# Fitting a minibinder to a HicB family antitoxin

A surface that mixes acidic, polar and hydrophobic side chains poses a problem of placement: a binder must cover the greasy patches while giving nearby polar groups suitable partners. The target here, a HicB family antitoxin from Bacillota, presents such a surface across helices, strands and loops. Nothing was tested at the bench, so all structures and effects on binding are model predictions.

Target sequence: MFVTYPAIFYKAIDYEGYVIVFPDFENGATQGDNENDAMYMAQDWLGCVLYDDFLKKKKFPKATPIEDVVIEDDEYSIKEKSFKTLVGIDIADYVKKVDTKTVKKTLTIPSYLNEMGKARGVNFSQVLQDALRQEFDID

Starting binder, 70 residues: RDEVIELAREKAEKSPNRLETRFYLAFATELEKIGTNPVVRDRYEVQFERMARPVGPGMQEVLEAFRRLR

Predicted complex (target, then binder):
Amino acid sequence: MFVTYPAIFYKAIDYEGYVIVFPDFENGATQGDNENDAMYMAQDWLGCVLYDDFLKKKKFPKATPIEDVVIEDDEYSIKEKSFKTLVGIDIADYVKKVDTKTVKKTLTIPSYLNEMGKARGVNFSQVLQDALRQEFDID
Amino acid sequence: RDEVIELAREKAEKSPNRLETRFYLAFATELEKIGTNPVVRDRYEVQFERMARPVGPGMQEVLEAFRRLR
């Protein structure tokens, strides 16, 4: 599931880099040391703040149209070097990439399925993961 | 946790610098929302470390307090 929000990249005066502000999130902000780093941090920030809402199927904030976003005149940023742009992530892909933790799940299955799976060299864990991803409409 | 959130908000209120205020408030807001998911918490720690770089010792104090909540 791909999501996109506008962000303001304020060019900092006092240090090398950008302050990134997200108008659609209360006090939404992050920092990057250059354009590449700033975009990376902005995408990661969206992943952080939407992570649990995605897992719980909660509603995401509405995105402000980028034409309605206003870059503020701020004495701590260089306005003529500041810009607004769209920041997007695939939140499902973000979750898959950052959640490398595995857990053990104890469960029972009919014995004939267990014997068939063992005889055929089935990876039970992979089969379960594939079925769960299909159930959650992920992938 | 509540104590770390209050520390960040207190520093935001006392800061003369709007850049510092912005990051203290960002920290407090996200910490208030953060759940018990350790994966999410680890990603937020990365974000909070980046917020601390441009602000300096005041934010470093807040970051160290957050780390002790583990």

Each candidate is compared with the reference, the best design up to that point, beginning with the starting binder. Swaps always refer to the binder, and target residues are identified as such.

## Candidate 1: R43K/Y44V

In binder helix 3, R43 forms a salt bridge with target D44 and rests against target C48 and V98. Its neighbour Y44 covers target C48 and V49.

The candidate scores below the reference. Lysine preserves the arginine's contacts, but valine no longer reaches target V49. Reduced hydrophobic coverage is a plausible cause, though the swaps are not separated.

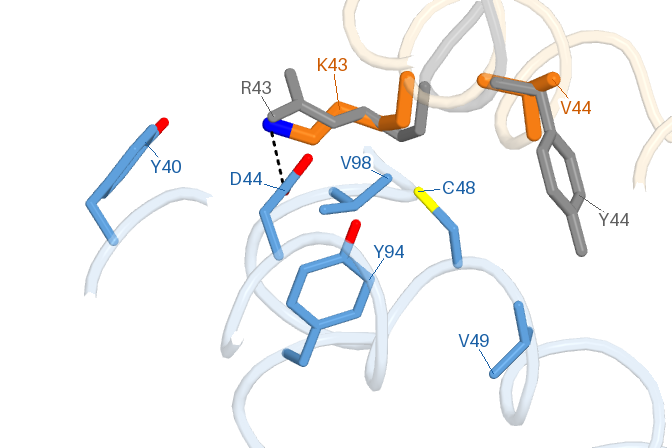
R43K/Y44V near target D44, C48 and V49, with old side chains gray, new ones orange and target residues blue. Each close-up shows one of several predicted models, with close polar atoms joined by dashes; the text goes by what most predictions agree on, which may be fewer bonds.

## Candidate 2: F23E/T29A/P38K

In helix 2, F23 lies against target V19, T30 and Q31, while T29 touches target E26 and hydrogen-bonds to target N27. P38, in helix 3, only grazes target K101.

This design scores far below the reference, and no reliable bound arrangement emerges. Placing a carboxylate beside a valine and deleting a hydrogen-bonding hydroxyl could both contribute.

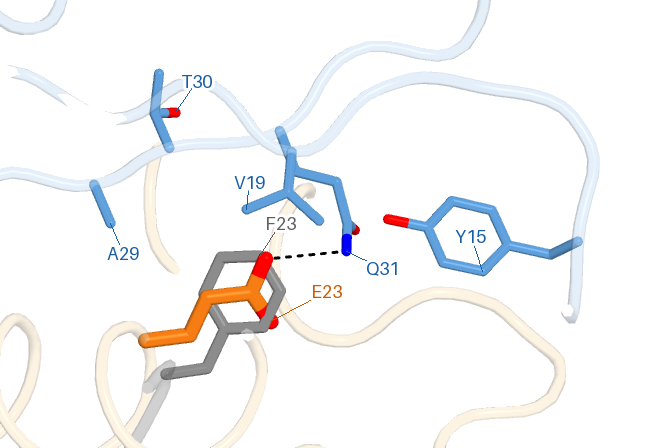
F23E with target V19, T30 and Q31.

## Candidate 3: F23K/N37W/R43K

The F23 ring and the R43 salt bridge are varied again, together with loop residue N37, which skims target Y51, D52 and L55.

The result falls below the reference. K23 still touches target V19 and hydrogen-bonds to target Q31, K43 retains the bridge, and W37 finds no lasting partner. Binder R18 and V39 lose contacts too, so the cost may be spread out.

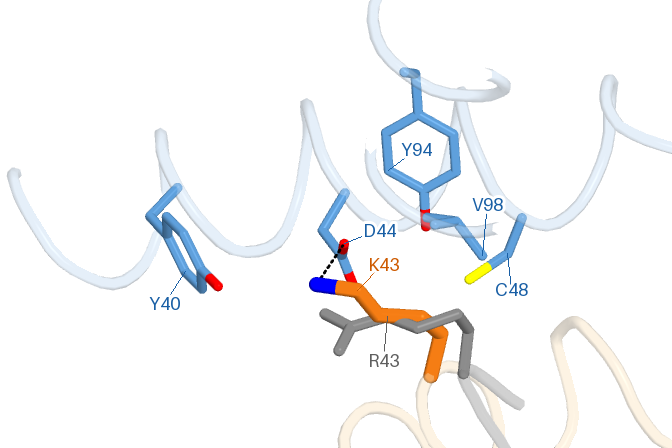
R43K with target D44, C48 and V98.

## Candidate 4: A26H/R43V

A26, in helix 2, sits at the edge of contact with target N27 and A29. R43 supplies the bridge to target D44.

The pair scores far below the reference. Valine gives up the bridge. H26 reaches target N27 and hydrogen-bonds to target W45, but binder T29 loses its hold on target E26 and N27, suggesting that the larger residue displaces its neighbour.

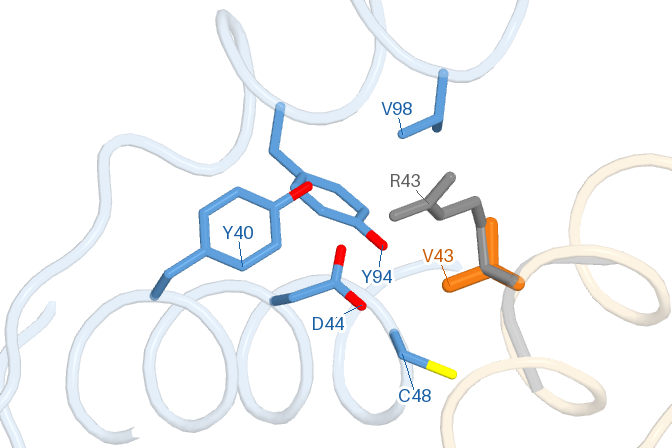
R43V with target D44, C48 and V98.

## Candidate 5: Q47H/R53K/P54V

All three positions lie in helix 3. Q47 hydrogen-bonds to target T30, D44 and the M41 backbone, and touches target W45. R53 pairs with target D33, and P54 meets target Y15 and Q31.

This candidate scores above the reference and replaces it, carrying all three swaps forward. K53 and V54 keep their predecessors' partners. H47 retains the bonds to target T30 and D44, adds one to the target W45 backbone, and fits against target T30, M41, D44 and W45. A flat, polar ring probably suits this mixed pocket, although the gain belongs to the group.

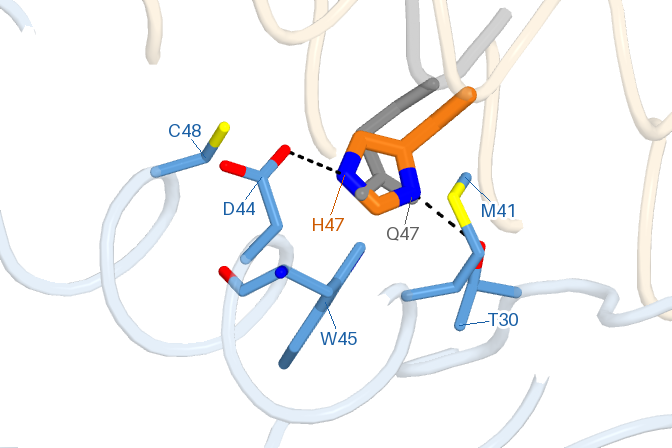
Q47H among target T30, M41, D44 and W45.

## Candidate 6: N17F/R22Y

Loop residue N17 touches target Y76. R22, in helix 2, lies against target V21 and now forms a salt bridge with target E72.

The aromatic pair scores far below the reference. F17 makes no persistent contact, and Y22 spreads over target V21, N27 and A29 without the bridge. The added coverage apparently cannot repay the lost interactions.

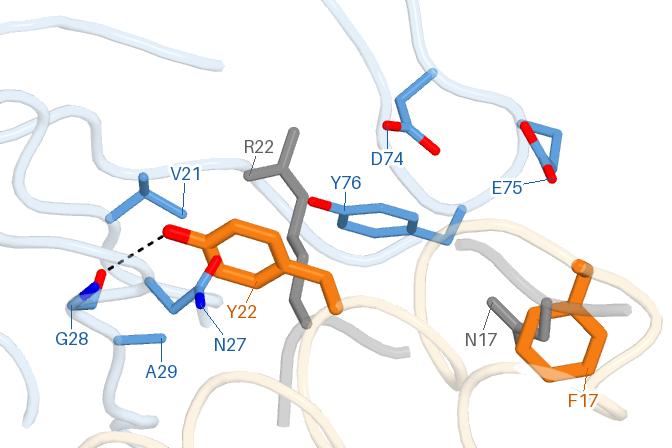
N17F/R22Y with target V21, N27, A29 and Y76.

## Candidate 7: M51N/V54F

M51, in helix 3, brushes target A29 and T30, while V54 contacts target Y15 and Q31.

The candidate scores below the reference. N51 remains marginal, and F54 extends to target A12 and V19. However, binder R22 loses its bridge and binder F23 leaves target Q31, so the new ring may be crowding helix 2.

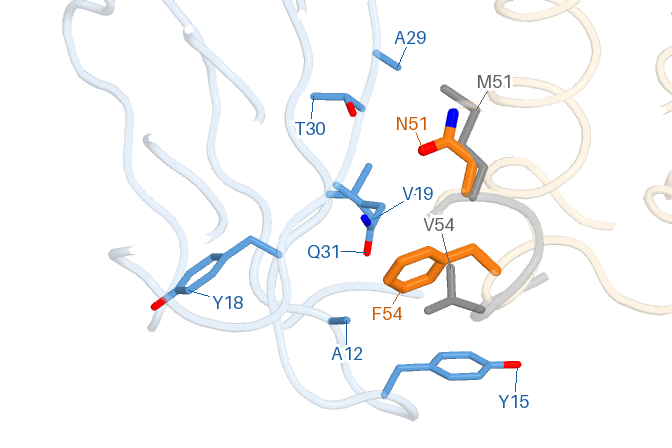
M51N/V54F with target A12, Y15, V19 and Q31.

## Candidate 8: R18K/V40A/H47V

R18, in helix 2, now bridges target E72 and D74. V40, in helix 3, touches target Y51, and H47 fills the pocket between target T30 and W45.

Together the swaps score far below the reference. K18 bridges only target E72, A40 falls short of target Y51, and V47 loses the hydrogen bonds and most of the packing. Shortening side chains probably leaves both gaps and unpartnered polar groups.

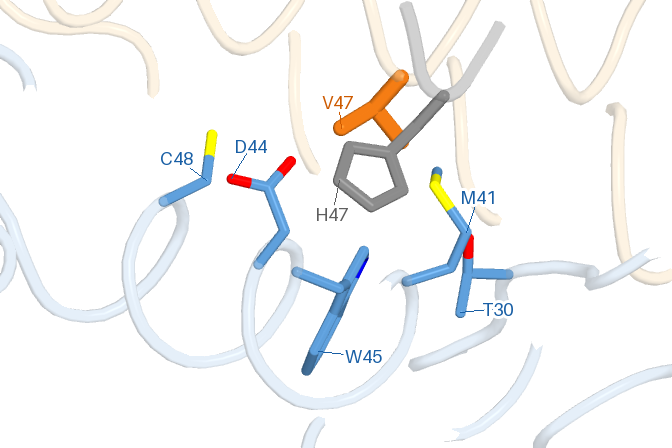
H47V among target T30, M41, D44 and W45.

## Candidate 9: A26K/N37G

Both old residues make only glancing contact, A26 with target N27 and A29, and N37 with target Y51, D52 and L55.

Even so, the design lands far below the reference. K26 meets target N27, G37 has no stable partner, and binder R18 and R22 lose bridges to target D74 and E72, respectively. As with histidine, bulk at 26 may disturb how helix 2 sits, though glycine could also loosen the loop.

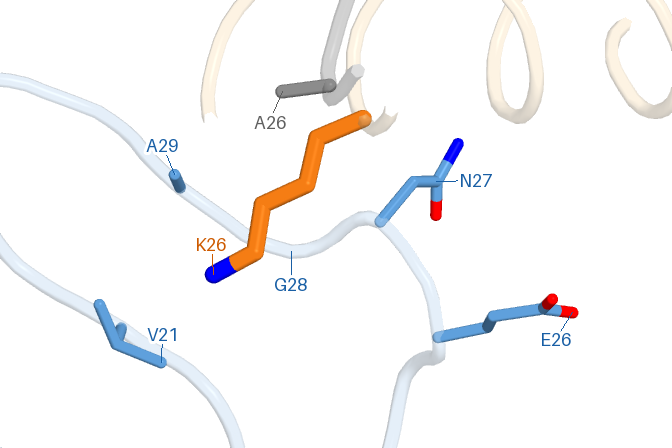
A26K with target E26, N27 and A29.

## Candidate 10: R18M/L25D

R18 pairs with the acidic target loop at E72 and D74. L25, also in helix 2, rests on target N27.

This pair scores far below the reference. Methionine touches both acids but cannot balance their charge, and D25 loses contact. Adding negative charge while removing positive charge is probably a poor match for this acidic target.

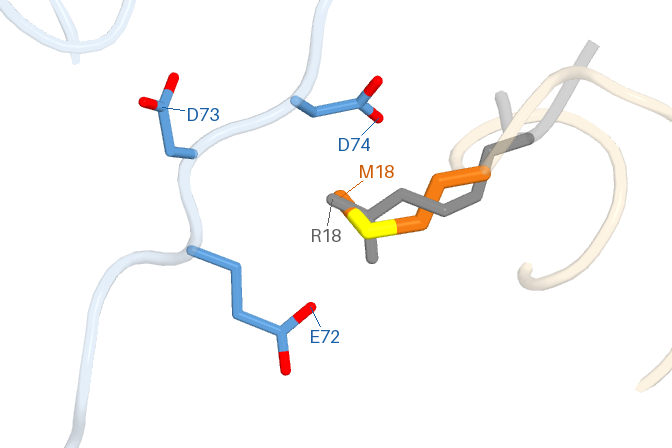
R18M beside target E72, D73 and D74.

## Candidate 11: T29S/H47Q/R50Q

T29 contacts target E26 and N27, and H47 occupies its pocket. R50, in helix 3, bridges target D37 and leans on target M41.

The candidate scores below the reference. S29 keeps the bond to target N27 but leaves target E26. Q47 still hydrogen-bonds to target T30 and D44 with less packing, and Q50 holds target D37 through a neutral hydrogen bond. Keeping polar partners seems insufficient when fit and charge are sacrificed.

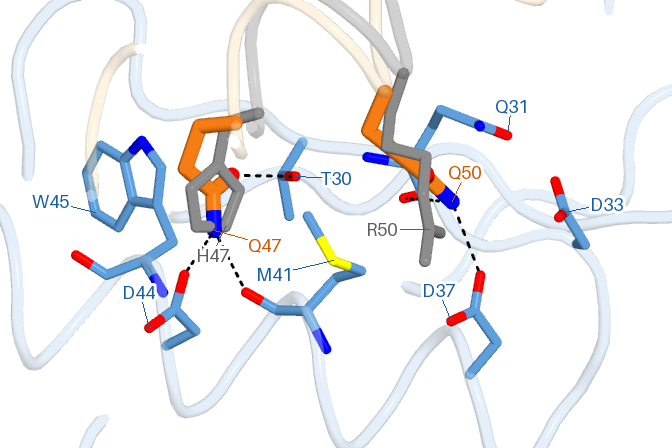
H47Q/R50Q with target T30, D37, M41 and D44.

## Candidate 12: E30G/V40L

E30, in helix 2, lightly touches target E26, W45 and V49. V40 contacts target Y51.

The pair scores above the reference, and both swaps are carried forward. L40 spans target C48 and Y51, while G30 makes no sustained contact. Better hydrophobic filling could explain the gain, as could removing an acid near target E26.

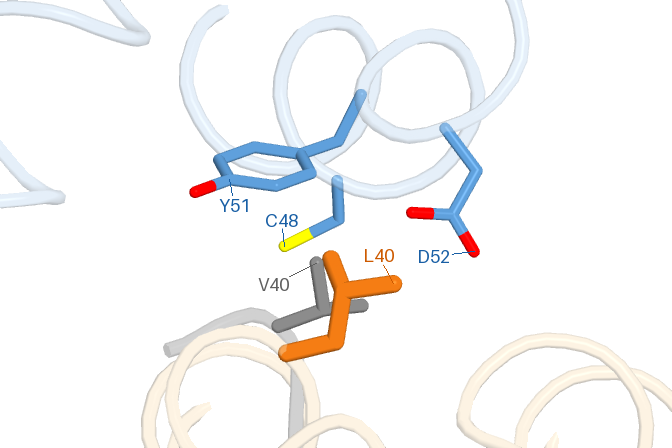
V40L with target C48, Y51 and D52.

## Candidate 13: L40F/R50Q

L40 covers target C48 and Y51, and R50 provides the bridge to target D37.

This candidate scores far below the reference. F40 has the same partners as leucine, and Q50 hydrogen-bonds to target Q31, D33 and D37. Losing the positive charge fits both appearances of R50Q, but the rigid phenyl ring may also fit poorly.

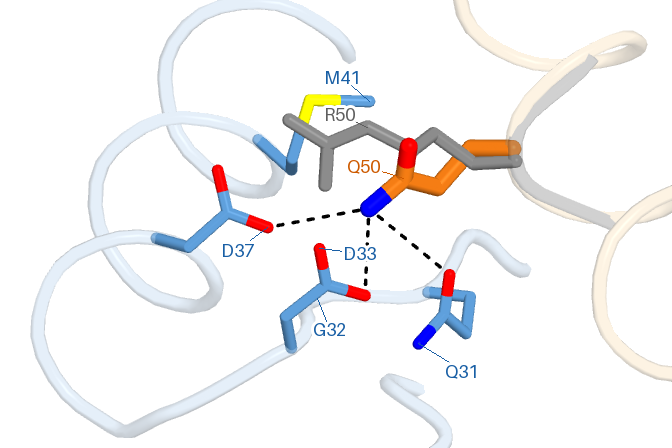
R50Q with target Q31, D33, D37 and M41.

## Candidate 14: H47R/M51F

H47 combines packing with hydrogen bonds to target T30 and D44. M51 is at the fringe of target A29 and T30.

The swaps score far below the reference. R47 gains a salt bridge to target D44 but packs less extensively. F51 settles against target T30 and Q31, while binder F23 loses target A29 and T30. Two larger side chains may overfill this region.

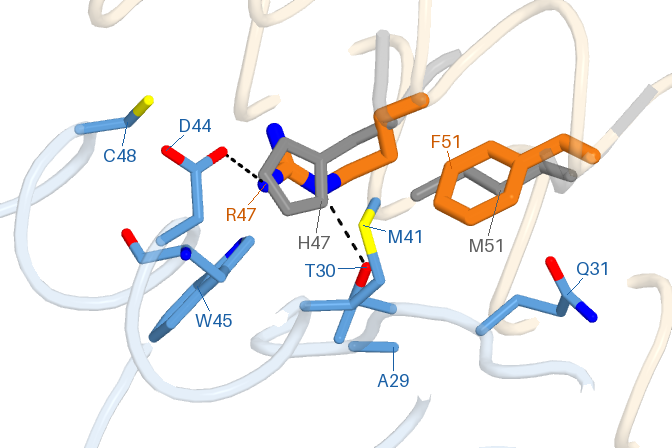
H47R/M51F with target T30, Q31, D44 and W45.

## Candidate 15: F23A/R43E/V54I

F23 covers target V19, A29, T30 and Q31. R43 bridges target D44, and V54 touches target Y15 and Q31.

The candidate scores about level with the reference, which is retained. A23 loses contact, E43 puts like charge beside target D44 while still touching target C48 and V98, and I54 shifts from target Y15 to V19. The contacts do not explain this tolerance, but it cautions against blaming earlier losses solely on removing the F23 ring or the R43 bridge.

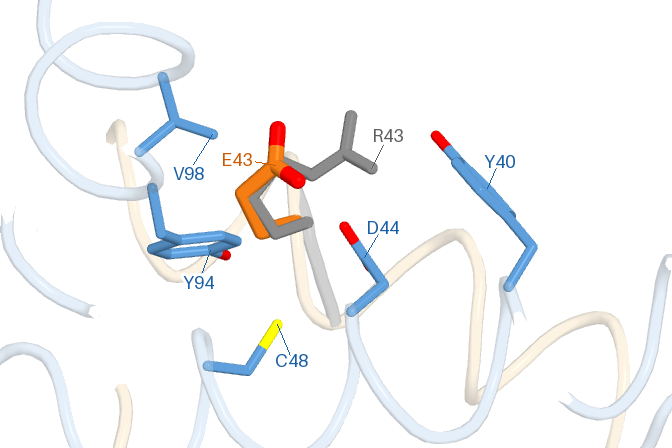
R43E with target D44, C48 and V98.

## Candidate 16: V39I/V62L

V39, in helix 3, contacts target Y51, V98 and D99. V62, in helix 4, has no regular target partner.

This design scores above the reference and succeeds it. I39 keeps the same partners, and L62 stays out of the interface. Binder R22 gains a hydrogen bond to target Y76, and binder K33 a bridge to target D53. Snugger packing at the interface or within the binder may be responsible.

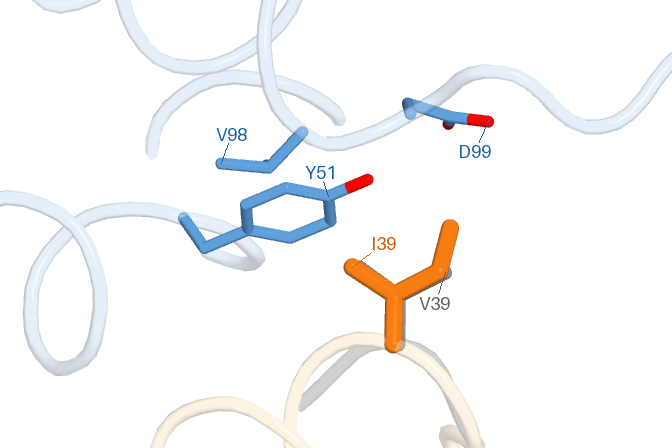
V39I with target Y51, V98 and D99.

## What this target asks of a binder

The best design carries E30G/V39I/V40L/Q47H/R53K/P54V/V62L. It scores far above the start, with a confidently predicted interface.

Final binder: RDEVIELAREKAEKSPNRLETRFYLAFATGLEKIGTNPILRDRYEVHFERMAKVVGPGMQELLEAFRRLR

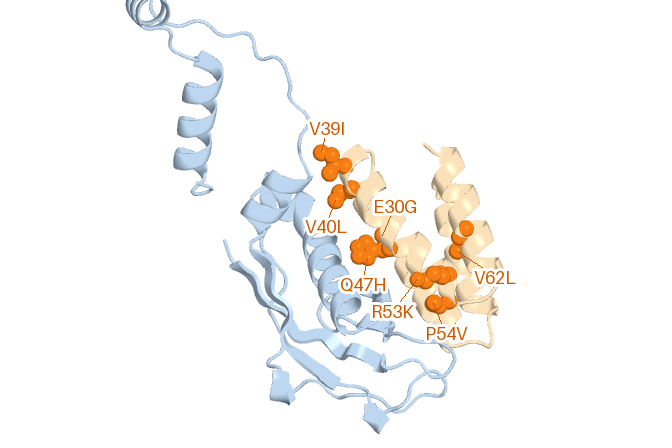
The final complex, with the target pale blue, the binder pale orange and side chains changed from the start as orange spheres.

The predictions favor a helix 3 that matches the target's changing chemistry. Medium aliphatic residues at binder 39 and 40 cover the patch around target C48, Y51 and V98, with binder Y44 alongside. Histidine at 47 combines packing and hydrogen bonding among target T30, M41, D44 and W45. Positive residues at 50 and 53 meet target D37 and D33, and a modest aliphatic residue suits 54. The charge at 43 is less clearly required.

On helix 2, the predictions favor keeping arginine at 18 and 22, leucine at 25 and threonine at 29, the last two against target N27. They disfavor bulk at 26, charge at 23, acid at 25, and large rings at 51 or 54. Because the swaps came in groups, these preferences are inferences, and extra contacts often accompany a poorer prediction when neighbouring interactions are lost.